# Shaping a minibinder against a Mycobacteroides bacteriophage protein

The starting design is a 72-residue minibinder whose two helices and connecting loop lie across the helices of its target, a bacteriophage protein from Mycobacteroides. All structures and binding effects here are computed, not measured.

Target sequence: MAMLSIATDRNGVLQMNDDIHYTKQIQDCVLAALDIIRTHHDADPDDATFEAQRWTAQSKFDYYIAKYGVSDMMVGFEDLAVTLLKSLCELRGMDLPAMIKLVQQHVQAQPARD

Starting design: PTLREAFKEFLSALFDLIPFLIDAEEESGGIDPFSPDNPAADTPEFERIEIRYVAALLVRRKALRRWLRENS

A model of the two together, with the target as the first chain:
């Protein structure tokens, strides 16, 4: 419910901005991207059927690629990603360049890892 | 990283962010997780997840630009 509500609200915000081509299929691809993420989230590593659950989640990615095409699914993931980034910027009271600079500084300050 | 590796890392960061937002909304009794009124908004955990997410986006964008240049 919350994931669907977030996507619906973010999709409406993107439509108001007119920066991304809006079609029914792109909306469906955003919802498909959320469904993939939810299915991965629901896989329980403590369950005896965990590997089957993981396979189902991975198969769902292939299913949506076959159904909508790779190009539209990539746009769907990008639209979701941009929507979430804009919402984070609004929450923090930052414009996008400021957020990017802050994150770059954090990444550069972290020591190298395995 | 390759474009495929960067996309997998981006999905991993999404898998951290979206469940955190769902939990933040549920634990607050329905407060928008993108509202500063949500108690999760000022936590170090949200900041860490947010930084990871934005970093993964930047890495994927760089990998995509490189891939396009090499395959043009």
């Amino acid at each position: 419910m919350a994931m669907l509500s977030i996507a619906t609200d973010r999709n409406g915000v993107l439509q108001m901005n007119d920066d991304i081509h809006y079609t029914k299929q792109i909306q469906d691809c955003v919802l498909a991207a959320l469904d993939i993420i939810r299915t991965h989230h629901d896989a329980d590593p403590d369950d005896a059927t965990f590997e089957a659950q993981r396979w189902t989640a991975q198969s769902k990615f292939d299913y949506y690629i076959a159904k909508y095409g790779v190009s539209d699914m990539m746009v769907g993931f990008e639209d979701l990603a941009v929507t979430l980034l804009k919402s984070l910027c609004e929450l923090r009271g930052m414009d996008l360049p400021a957020m990017i600079k802050l994150v770059q500084q954090h990444v550069q300050a972290q020591p190298a890892r395995d | 990283p390759t474009l495929r590796e960067a996309f997998k890392e981006f999905l991993s960061a999404l898998f951290d962010l979206i469940p955190f937002l769902i939990d933040a909304e549920e634990e607050s009794g329905g407060i928008d997780p993108f509202s500063p009124d949500n108690p999760a908004a000022d936590t170090p955990e949200f900041e860490r997840i947010e930084i990871r997410y934005v970093a993964a986006l930047l890495v994927r964008r760089k990998a995509l630009r490189r891939w396009l240049r090499e395959n043009s």

The binder's first helix lays nonpolar side chains against target I37, F77 and L84. Its loop covers target L88 and L91, and its second helix runs over target A81, L85 and V103. Two salt bridges join binder E50 to target R92 and binder R60 to target E78.

Each variant changes the binder and is compared with the working design, the best sequence up to that point.

## F15→S and A41→E

Binder F15 rests against target I37 and H40, while the backbone of loop residue A41 hydrogen-bonds to target R92. With F15→S and A41→E in place, predicted binding falls sharply. The model finds no reliable placement for the binder. Serine may leave the target helix too bare, but the loop change could also be responsible.

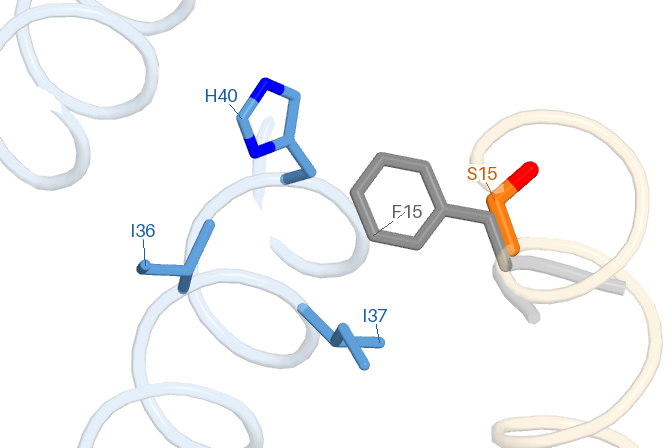
F15→S laid onto the earlier pose near target I36, I37 and H40, with the old side chain gray, the new one orange and target residues blue. In every panel, a dashed line is a polar contact in that particular model; the discussion ignores those that don't recur across predictions.

## P19→L and A41→W

P19, in the first helix, touches target H41, and A41 supplies the backbone bond to target R92. Once P19→L and A41→W are in the sequence, affinity is expected to be lower. The bound arrangement is uncertain, so contacts offer no explanation, though either larger side chain might crowd its surroundings.

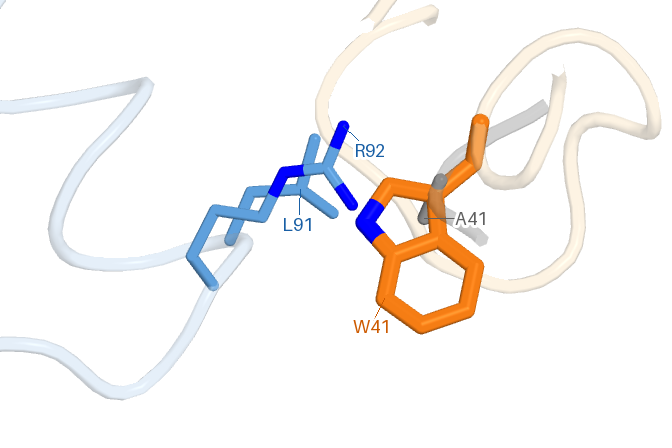
A41→W beside target L91 and R92.

## F10→I and L14→E

In the first helix, F10 meets target F77 and A81, and L14 meets target I37 and F77. In this model, F10→I with L14→E appears to leave binding about the same. Isoleucine only grazes the target, while glutamate lies against target L80 and A81 and hydrogen-bonds to the latter's backbone. Gains may offset losses, and neither change is kept.

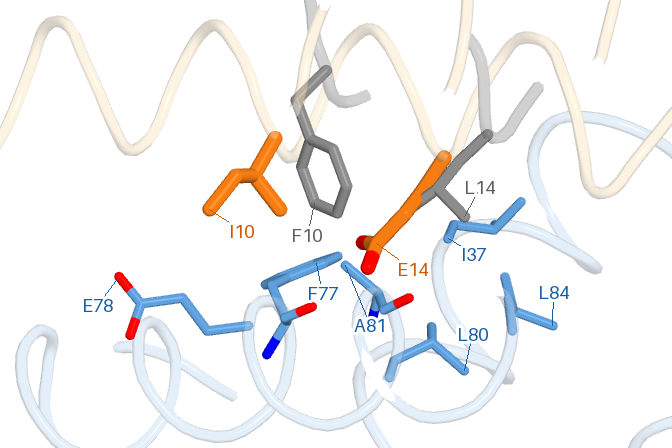
F10→I and L14→E among target I37, F77, L80 and A81.

## D32→I and E50→I

Loop residue D32 has no lasting target contact, whereas E50, in the second helix, touches target L88 and pairs with target R92. With D32→I and E50→I in place, computed binding drops steeply. No dependable complex emerges. Both changes replace a charge with a nonpolar group, and the interface position is the likelier cause.

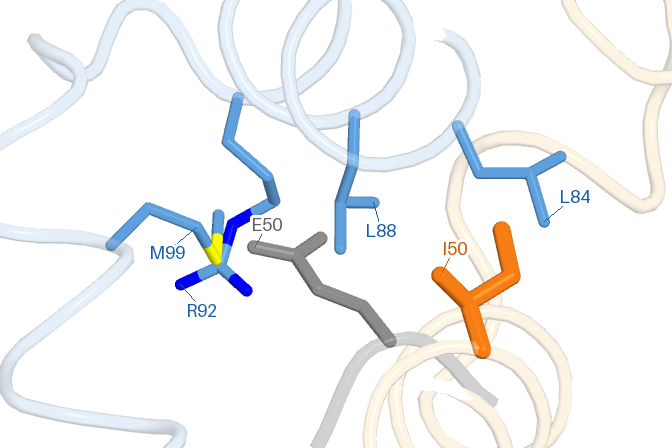
E50→I near target L88, R92 and M99.

## F15→M

The ring of binder F15 covers target I37 and H40. Once F15→M is in the sequence, predicted affinity is essentially unchanged. Methionine retains the contact with target H40, which suggests that an aromatic ring is dispensable here. The working design keeps phenylalanine.

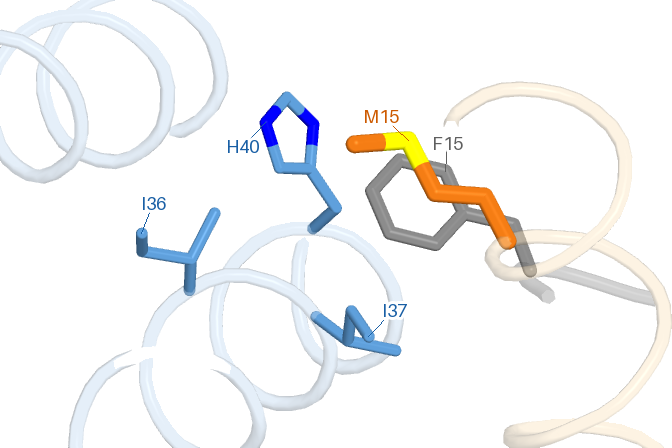
F15→M beside target I36, I37 and H40.

## E50→L

This variant changes only E50, the neighbor of target L88 and charge partner of target R92. In this model, E50→L appears to leave the binder far worse at binding the target. It has no well-defined placement. Leucine cannot pair with arginine, and the result suggests that a nonpolar residue here could alone explain the earlier loss with isoleucine.

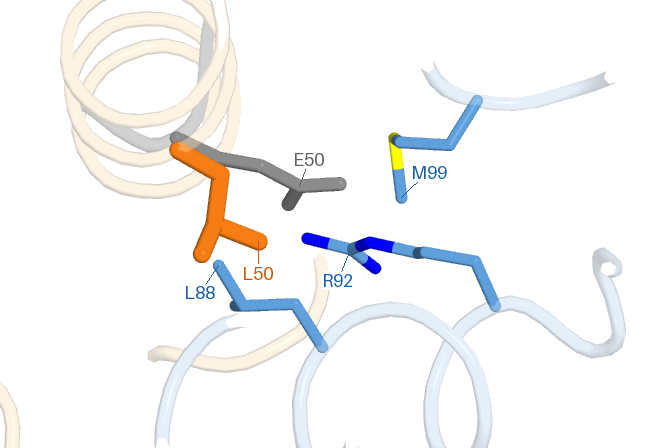
E50→L laid onto the earlier pose, with target L88, R92 and M99.

## I51→N

I51, in the second helix, nestles against target V103 and H106. With I51→N in place, modelled binding falls a long way. The binder cannot be positioned with confidence. Asparagine's polar amide probably suits this patch poorly, since burying it beside valine costs hydrogen bonds to water. The starting sequence remains the working design.

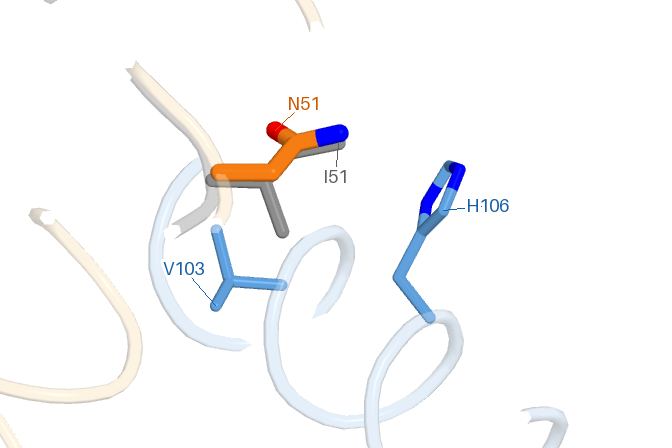
I51→N laid onto the earlier pose, with target V103 and H106.

## L11→Y and Y53→F

Binder L11 touches target F77. Binder Y53 sits against target A81, L84 and L88 and hydrogen-bonds to the A81 backbone. Once L11→Y and Y53→F are in the sequence, affinity is predicted to be much higher.

Y11 still meets target F77, while F53 gives up the hydrogen bond and adds target L85. Elsewhere, binder I18 reaches target L34, binder I22 and D23 engage target H41, and binder F7 loses target F61 and F77. A ring without a hydroxyl may better suit the leucine-rich patch, but the two contributions cannot be separated. Both changes enter the working design.

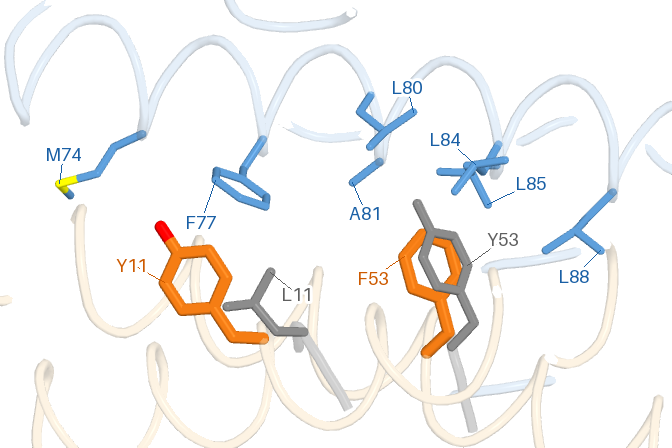
L11→Y and Y53→F among target F77, A81, L84, L85 and L88.

## L58→Y

L58, in the second helix, leans on target I100. In this model, L58→Y appears to make binding neither better nor worse. Tyrosine contacts target Q104 instead, apparently an even exchange, and is not carried forward.

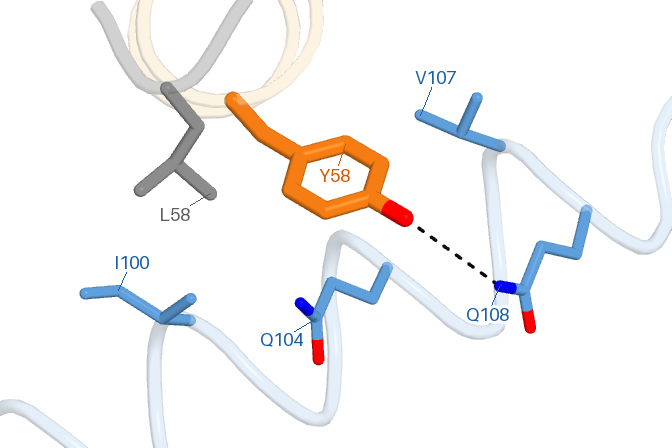
L58→Y near target I100, Q104 and V107.

## R60→F

Binder R60 forms a salt bridge with target E78. With R60→F in place, predicted binding rises. The ring lies against target M74 and E78. The first helix also adjusts, with F7 regaining target F61 and F77 and I18 losing target L34 and L80. Covering methionine may be worth more than the original charge pair, so F60 joins the working design.

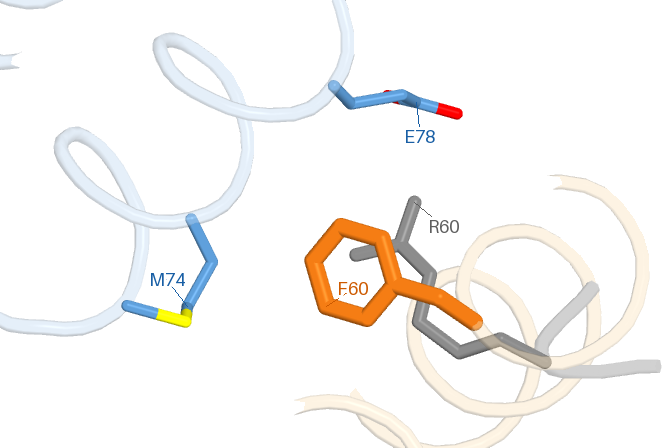
R60→F beside target M74 and E78.

## P19→S

In the working design, P19 only brushes target H41. Once P19→S is in the sequence, expected affinity is higher. Serine hydrogen-bonds to that histidine. Binder Y11 leaves target F61 for I36 and I37 and gains a hydrogen bond to target H40, although binder L14 and F15 lose some contact. The new bonds probably help, as may restoring the helical backbone NH that proline lacks. The change is kept.

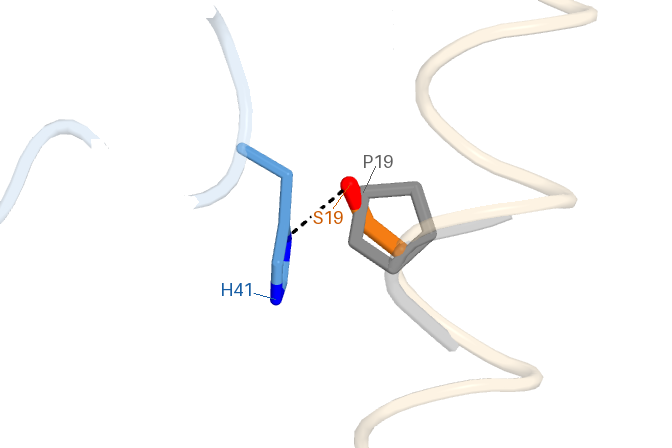
P19→S next to target H41.

## T2→S and F15→H

Binder T2 has no steady partner, and F15 now lies against target H40 and H41. In this model, T2→S with F15→H appears to leave binding much as it was. S2 stays free, and H15 touches target I37 and H40. Like methionine, histidine seems large enough to cover this spot. Neither change is retained.

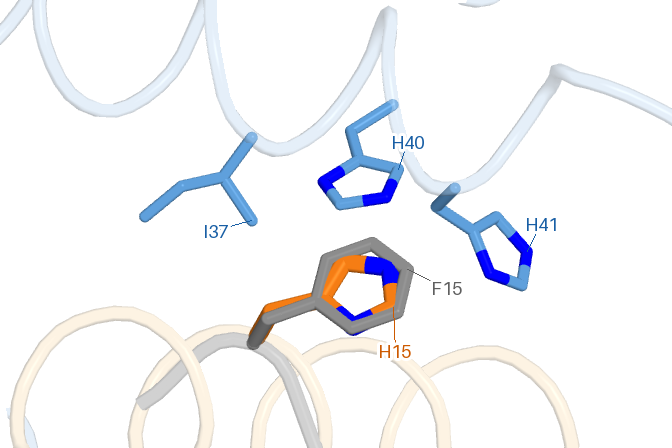
F15→H with target I37, H40 and H41.

## E50→R and L64→P

Binder E50 touches target L88 and pairs with target R92, while binder L64 contacts target M74, V75 and E78. With E50→R and L64→P in place, computed binding falls.

R50 reaches target L88, R92 and M99 but brings like charges together. P64 loses its hold on the target and may distort the second helix, so either change could hurt. The loss is milder than with leucine or isoleucine at position 50, though on a different background, hinting that length or polarity matters alongside the salt bridge.

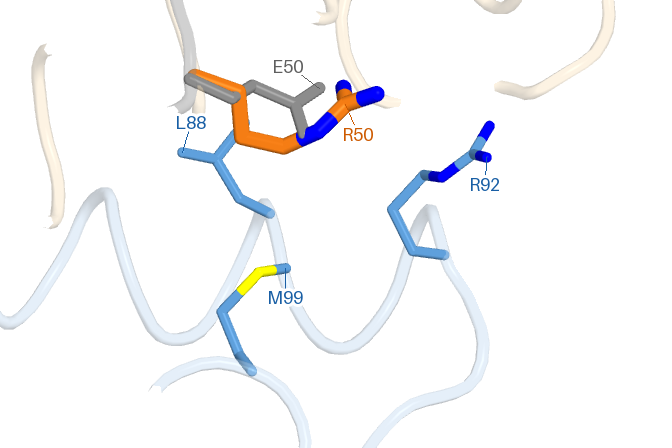
E50→R near target L88, R92 and M99.

## W67→Q

Near the end of the second helix, W67 touches target V70 and S71. Once W67→Q is in the sequence, modelled affinity is about the same. Glutamine makes no persistent contact, so this edge probably contributes little. The working design is unchanged.

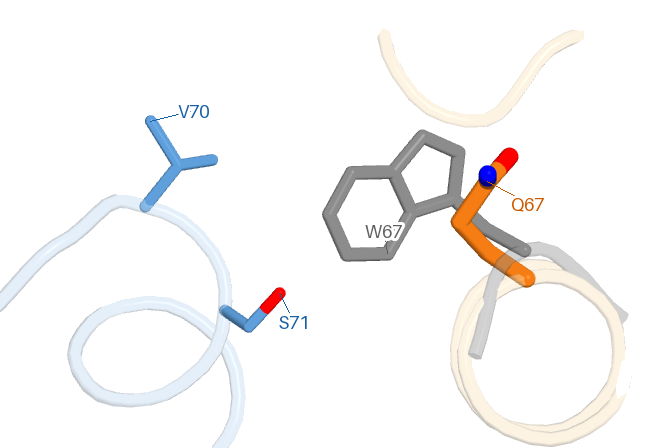
W67→Q beside target V70 and S71.

## F10→R and I22→T

Binder F10 rests on target F77 and A81, and binder I22 on target M3 and H41. In this model, F10→R with I22→T appears to weaken binding. R10 forms a salt bridge with target E78, T22 keeps only target H41, and binder Y11 loses target I36, I37 and H40. The new charge pair seemingly fails to repay these losses, though neither change can be blamed alone.

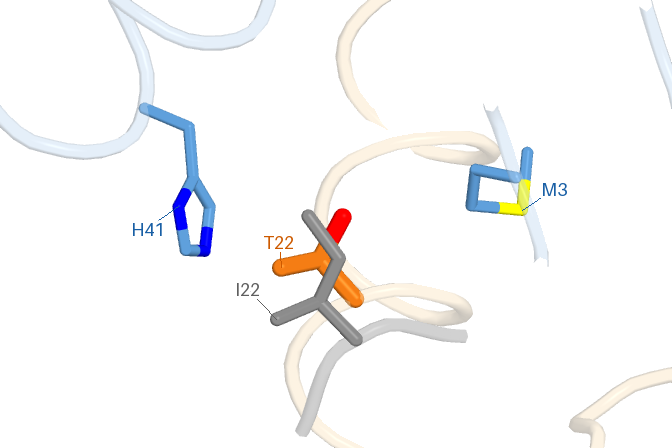
I22→T with target M3 and H41.

## L68→V

Binder L68 lies against target S71. With L68→V in place, predicted binding stays roughly level. The shorter valine just skims that serine, again suggesting that the helix end adds little. The change is not kept.

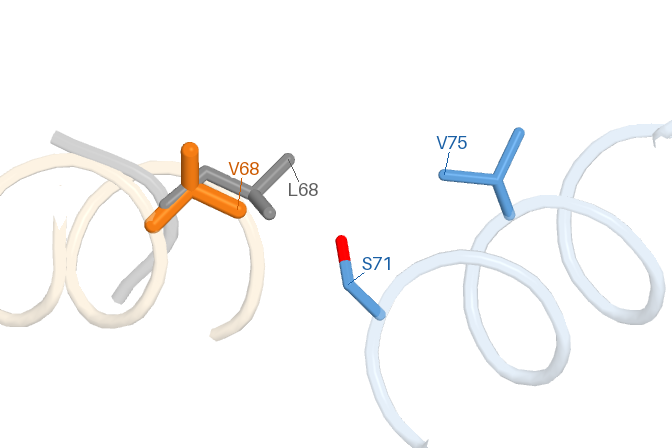
L68→V near target S71 and V75.

## The resulting design

The best design carries L11→Y, P19→S, Y53→F and R60→F. It is predicted to bind far better than the start, with a confidently modelled interface.

Final sequence: PTLREAFKEFYSALFDLISFLIDAEEESGGIDPFSPDNPAADTPEFERIEIRFVAALLVFRKALRRWLRENS

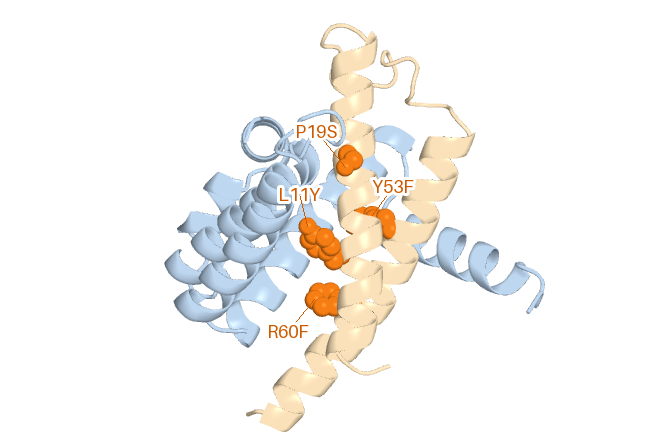
The final complex, with the target pale blue, the binder pale orange and side chains that differ from the start as orange spheres.

## What this target wants

The predictions favor a nonpolar core, with binder F53 against target A81, L85 and L88, binder I51 against target V103, and binder F60 over target M74. Target E78 still has charge partners in binder R61 and R65. Polar groups are favored where they have a specific partner: E50 with target R92, S19 with target H41, and Y11 with target H40, although Y11 is assessed only together with F53.

Binder position 15 accepts methionine or histidine, and positions 58, 67 and 68 tolerate the changes tried. The clearest things to avoid are a nonpolar residue at 50 and a small polar one at 51. Paired changes also counsel caution with arginine at 10, serine at 15, leucine at 19, threonine at 22, larger residues at 41 and proline at 64.